# Changing a nanobody against a DUF433 domain-containing protein

The target is a DUF433 domain-containing protein: MKIQVKHPYITVKQGICGGRPVVKGTRIPVWAIIGYYKKLNYPIEEILKQLPELSPAQIYDAFSFYYDHQKEIEEEIELNSDEGHWKKQPLRDEN

The starting nanobody, numbered sequentially along its chain: QVQLQESGGGLVQAGGSLRLSCAASAAPISTLSMGWYRQAPGKERAAAAAASSPGGTYAADSVKGRFTISRDNAKNTVYLQMNSLKPEDTAVYYCAALDRRGLFKLYWGQGTQVTVSS

All structures here, and all verdicts on whether a change helps binding, are computed rather than measured.

1. Changing the nanobody's serine 33 to alanine in CDR1 and lysine 105 to arginine in CDR3 is predicted to favor binding. Ala33 gives up hydrogen bonds to the target's Tyr36 and Gln50 but rests against its Tyr36 and Tyr42, a reasonable setting for a methyl group. Lys105 lay against the target's Asn80, whereas Arg105 only grazes that area. Neither change can be credited alone, and both enter the current lead.

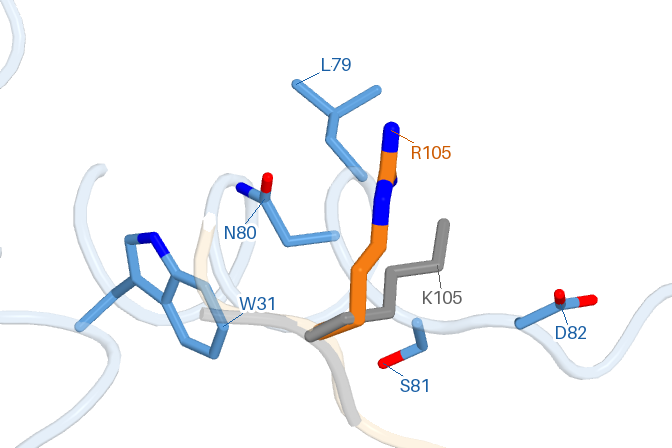
Lysine 105 to arginine near the target's Trp31, Asn80 and Asp82, with the old side chain gray, the new one orange and target residues blue. These views use one predicted model apiece and draw its polar contacts as dashes; the discussion ignores those that don't recur across predictions.

2. With alanine 51 to valine, serine 53 to arginine, alanine 59 to serine and leucine 106 to phenylalanine installed, the nanobody is expected to bind far worse. No reliable binding position emerges. Ala51 and Ser53 sat against the target's Tyr42, and Leu106 against its Lys39, Leu40 and Ser81, so larger side chains may crowd either site.

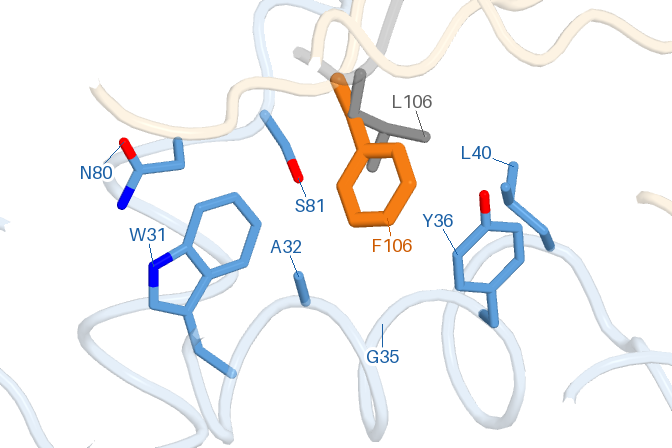
Leucine 106 to phenylalanine near the target's Leu40, Asn80 and Ser81.

3. For proline 54 to leucine with phenylalanine 104 to arginine, the prediction in brief is much worse. The nanobody docks differently, with Leu54 against the target's Trp31 and Tyr36. Phe104 covered the target's Ile28, Pro29, Trp31 and Ala32, but Arg104 only brushes its Gln89. A charge probably suits that nonpolar patch poorly.

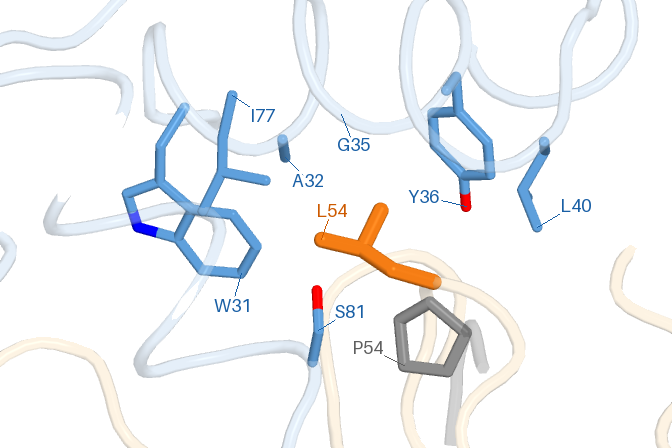
Proline 54 to leucine near the target's Trp31 and Tyr36, with the old binder laid onto the new pose.

4. The variant with alanine 51 to aspartate, arginine 100 to serine, phenylalanine 104 to tryptophan and tyrosine 107 to asparagine falls far behind the current lead in predicted binding. Its placement is uncertain. Ser100 cannot reproduce arginine's salt bridge to the target's Glu53, and Asp51 puts a charge where alanine met the target's Tyr42, but no single cause is isolated.

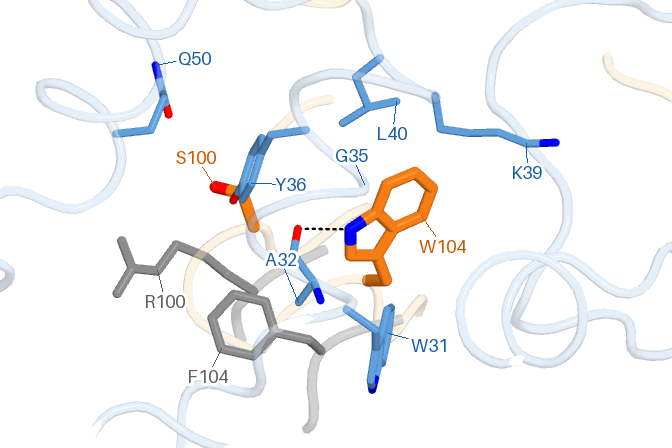
Phenylalanine 104 to tryptophan and arginine 100 to serine near the target's Trp31, Tyr36 and Gln50.

5. Between the current lead and a variant with serine 53 to lysine and leucine 98 to methionine, the better predicted binder is the variant. Leu98 touched the target's Tyr36 and Leu40, while the longer, flexible Met98 plausibly fits better, lying along its helix at Trp31, Ala32, Gly35 and Tyr36. Lys53 trades contact with the target's Tyr42 for a backbone hydrogen bond to its Gln50. The nanobody's framework also gains contacts with the target's Trp86. Both changes are carried forward.

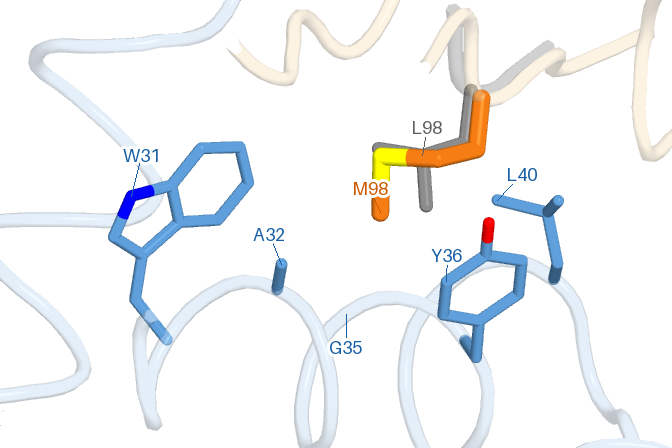
Leucine 98 to methionine beside the target's Trp31, Ala32, Gly35 and Tyr36.

6. With glycine 35 to asparagine and arginine 100 to tyrosine, the modelled interface is likely much poorer. No dependable complex appears. Arg100 bonded to the target's Gln50 backbone and paired with its Glu53, a charge pairing tyrosine cannot supply. Asn35 may also lack room where glycine skimmed the target's Leu40.

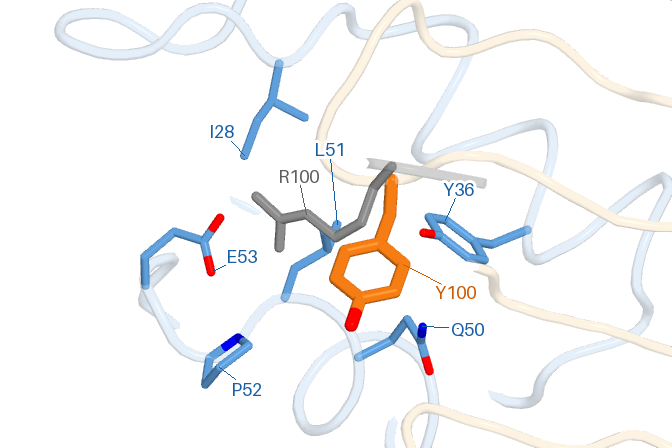
Arginine 100 to tyrosine near the target's Gln50, Leu51 and Glu53.

7. Placing glycine 56 to arginine and leucine 106 to proline in the current lead appears strongly unfavorable to predicted binding. The nanobody finds no settled position. Gly56 had no stable target contact, but Leu106 formed backbone hydrogen bonds with the target's Asn80 and Asp82. Proline lacks an amide hydrogen and could break that pairing.

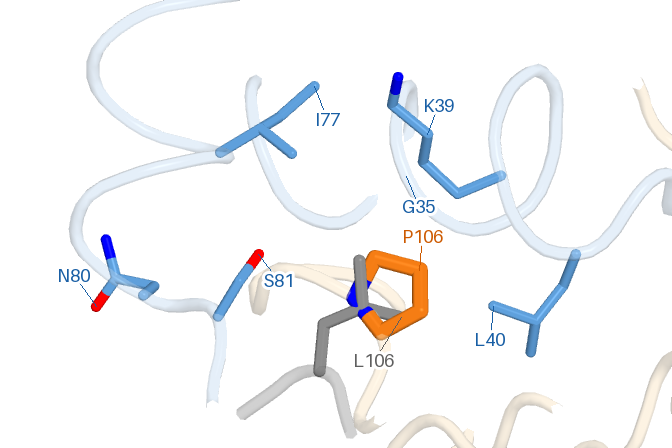
Leucine 106 to proline near the target's Lys39, Asn80 and Ser81, with the variant laid onto the earlier pose.

8. Given alanine 33 to serine and arginine 105 to leucine, the nanobody is expected to be a far inferior binder. Its docking becomes unreliable. Ser33 was compatible with the starting complex, so suspicion falls on Leu105, whose side chain cannot make the hydrogen bond that arginine now makes to the target's Ser81 backbone.

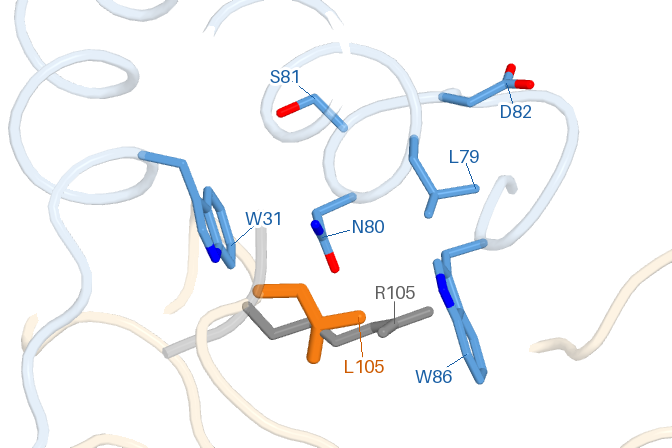
Arginine 105 to leucine near the target's Asn80, Ser81 and Asp82.

9. Alanine 33 to serine with methionine 98 to leucine is, in a word, worse by prediction. Ser33 regains a hydrogen bond to the target's Gln50, but Leu98 loses the target's Trp31 and Ala32 while picking up its Leu40. Framework contacts with the target's Trp86 also disappear. This is consistent with methionine's reach mattering, though the two changes are not separated.

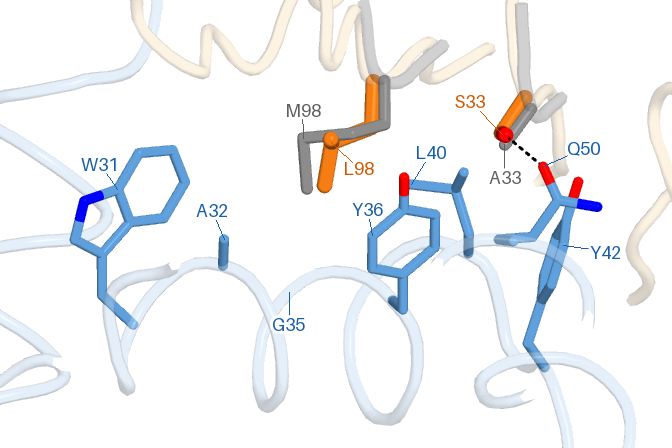
Methionine 98 to leucine and alanine 33 to serine near the target's Trp31, Tyr36 and Gln50.

10. Predicted binding with glycine 56 to lysine and methionine 98 to phenylalanine trails that of the current lead badly. No convincing arrangement is found. A rigid ring may not follow the target's helix as Met98 does. However, this is another replacement of Gly56, whose flexibility could matter to CDR2.

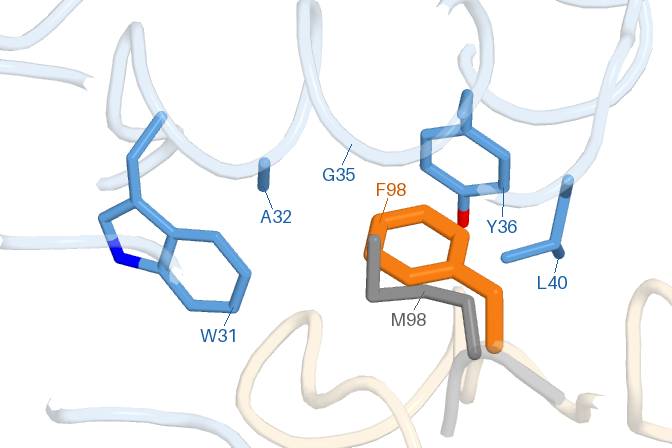
Methionine 98 to phenylalanine near the target's Trp31 and Tyr36, with the variant laid onto the earlier pose.

11. Set against a variant with tyrosine 58 to serine and alanine 97 to glutamine, the current lead is by far the better predicted binder. The variant has no trustworthy placement. Serine removes the ring that lay on the target's Asn41 and Pro43, and Gln97 adds polar bulk near its Leu40. Either could be responsible.

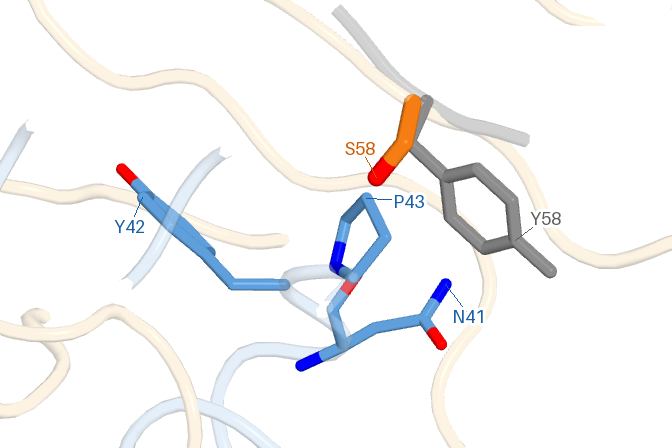
Tyrosine 58 to serine near the target's Asn41, Tyr42 and Pro43, with the variant laid onto the earlier pose.

12. Glycine 35 to tryptophan with leucine 106 to glycine likely gives a much weaker interface in the model. The complex is left undefined. Trp35 may be too large beside the target's Leu40, while Gly106 removes the side chain that met its Lys39 and Ser81 and may loosen the backbone pairing.

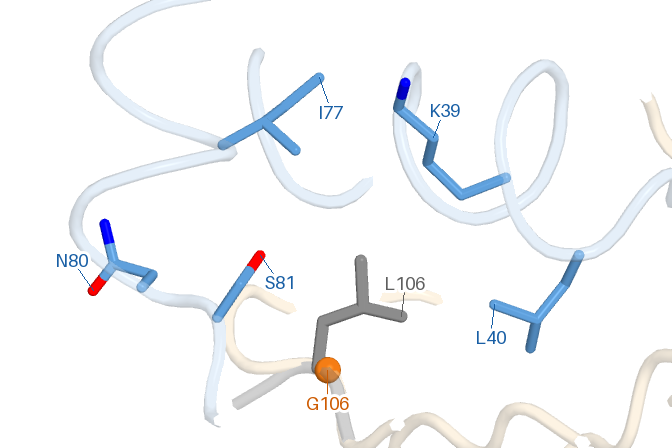
Leucine 106 to glycine near the target's Lys39 and Ser81, with the variant laid onto the earlier pose.

13. Introducing tyrosine 58 to serine and phenylalanine 104 to leucine seems highly unfavorable to predicted binding. Again there is no firm docking. Two rings go at once, one from the target's Pro43 loop and one from the patch around its Pro29 and Trp31. Leucine is still nonpolar but may cover too little of that patch.

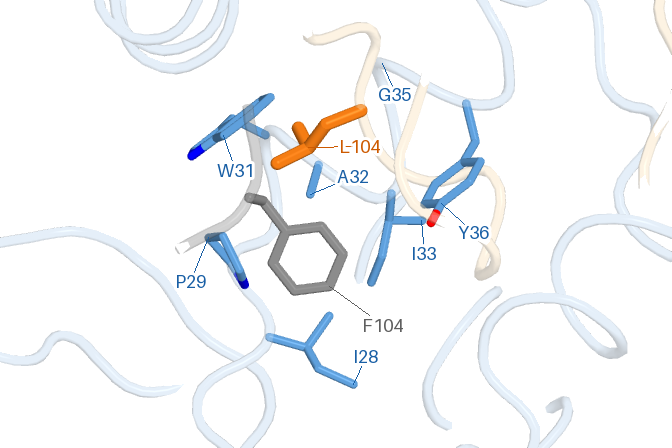
Phenylalanine 104 to leucine near the target's Ile28, Pro29 and Trp31, with the variant laid onto the earlier pose.

14. With serine 52 to threonine and phenylalanine 104 to tyrosine in place, the nanobody is expected to bind far less well. Thr52 keeps a backbone hydrogen bond to the target's Tyr42 but loses serine's hydrogen bond to its Glu46, perhaps because the added methyl turns the hydroxyl away. Tyr104 holds most of phenylalanine's patch but loses the target's Tyr36 and Leu51.

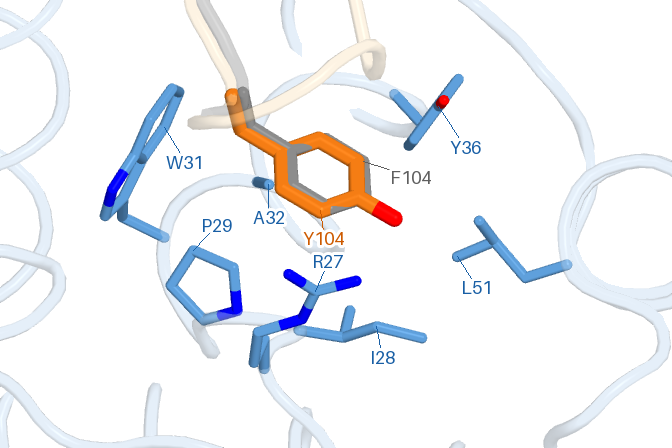
Phenylalanine 104 to tyrosine near the target's Pro29, Trp31, Tyr36 and Leu51.

15. The computed verdict on phenylalanine 104 to tyrosine with arginine 105 to leucine is much worse. No credible complex forms. Tyr104 still allowed docking in the previous variant, whereas both variants with Leu105 lack a reliable position. That points toward the loss of arginine beside the target's Ser81.

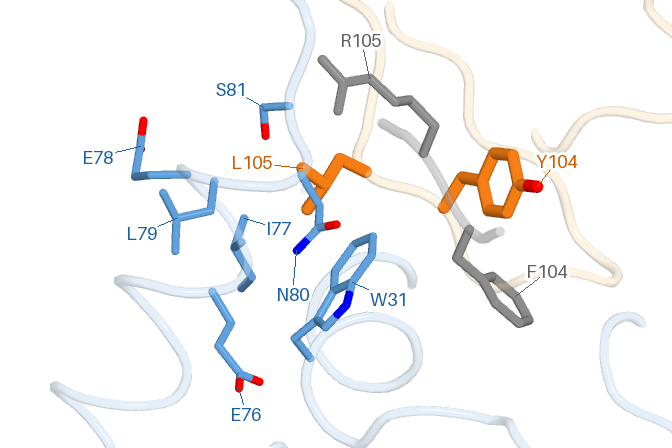
Phenylalanine 104 to tyrosine and arginine 105 to leucine near the target's Trp31, Asn80 and Ser81, with the variant laid onto the earlier pose.

16. Predicted binding with glycine 55 to arginine and phenylalanine 104 to tyrosine resembles that of the current lead, which stays in place. Residue 55 has no lasting target contact before or after. Tyr104 keeps all of phenylalanine's partners except the target's Tyr36, and the nanobody's Arg105 gains a salt bridge to the target's Asp82. Tyrosine thus looks tolerable, which casts suspicion on Thr52 and Leu105 in the previous two variants.

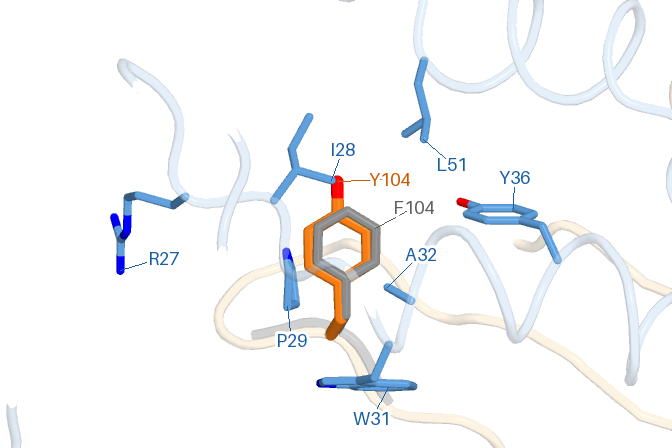
Phenylalanine 104 to tyrosine beside the target's Ile28, Pro29, Trp31 and Leu51.

17. Comparing the current lead with a variant carrying alanine 33 to serine, alanine 50 to isoleucine, threonine 57 to serine and leucine 106 to isoleucine, the prediction prefers the variant. Ile106 keeps the backbone pairing and adds the target's Trp31 and Leu40, suggesting that its branched shape fits well. Ser33 hydrogen-bonds to the target's Tyr36 and Gln50. Ile50 retains the target's Tyr42 but not its Asn41, and residue 57 stays out of steady contact. All four changes are kept and share the credit.

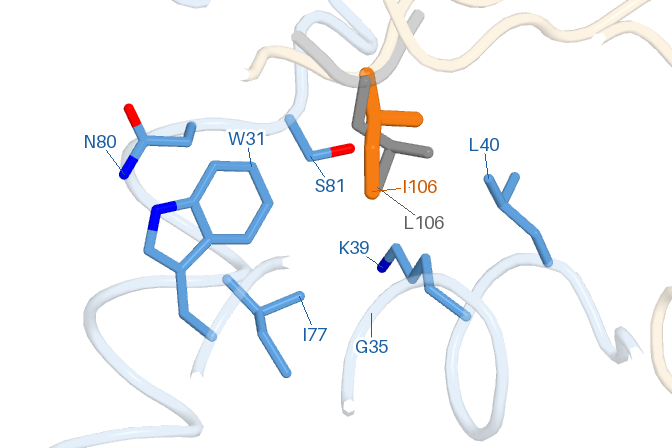
Leucine 106 to isoleucine among the target's Trp31, Lys39, Leu40 and Ser81.

18. With isoleucine 50 to tryptophan, alanine 51 to methionine, glycine 102 to aspartate and tyrosine 107 to arginine, the computed interface is likely far worse. Trp50 spreads over the target's Asn41, Tyr42 and Pro43, and the backbone hydrogen bond from residue 51 moves from the target's Gln50 to its Tyr42. The nanobody shifts, perhaps pushed by this bulk, and its Met98 and Ile106 lose the target's Trp31. Asp102 finds no partner, and Arg107 loses tyrosine's contact with the target's Asp82.

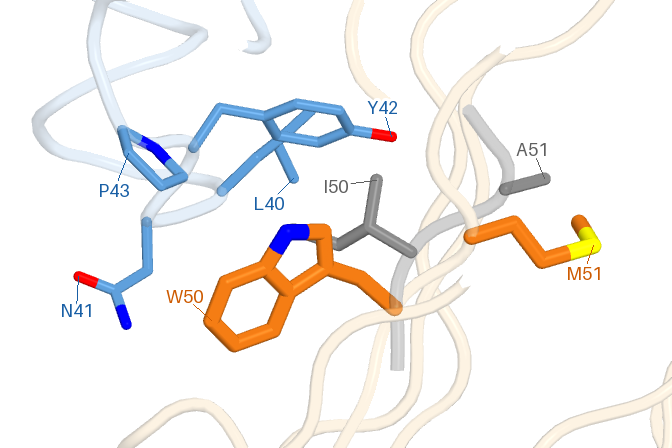
Isoleucine 50 to tryptophan and alanine 51 to methionine near the target's Asn41, Tyr42 and Pro43.

The best design overall is variant 17, which is predicted to bind far better than the start and has a confidently modelled interface. It differs from the start by Ile50, Lys53, Ser57, Met98, Arg105 and Ile106.

Its sequence is: QVQLQESGGGLVQAGGSLRLSCAASAAPISTLSMGWYRQAPGKERAAAAIASKPGGSYAADSVKGRFTISRDNAKNTVYLQMNSLKPEDTAVYYCAAMDRRGLFRIYWGQGTQVTVSS

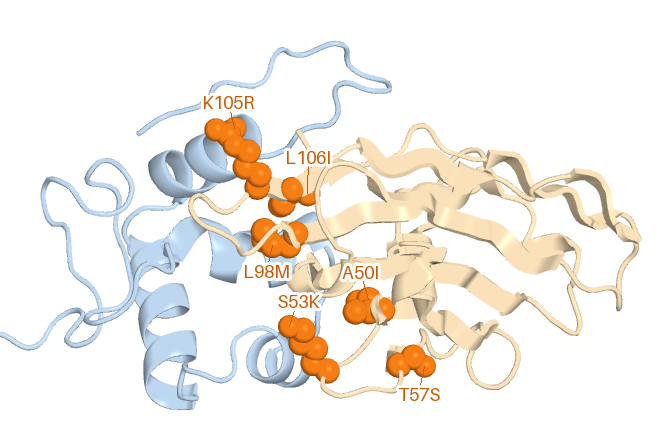
The final complex, with the target pale blue, the binder pale orange and side chains that differ from the start as orange spheres.

The predictions favor a nanobody whose CDR3 covers the nonpolar surface around the target's Pro29, Trp31, Tyr36 and Leu40. That means phenylalanine or tyrosine at 104, flexible methionine at 98, and isoleucine or leucine at 106, with its backbone free to pair with the target's Asn80 and Asp82. They also favor polar anchors: the nanobody's Arg100 at the target's Gln50 backbone, Ser52 at its Glu46, and Arg105 toward its Ser81 loop. The nanobody's Tyr58 supplies a ring against the target's Pro43, and position 33 accepts serine or alanine.

The predictions disfavor larger side chains at nanobody positions 35, 51 and 56, loss of the rings at 58 and 104, leucine at 105, and proline, glycine or phenylalanine at 106. Every variant combined several changes, so these preferences are inferences rather than isolated effects.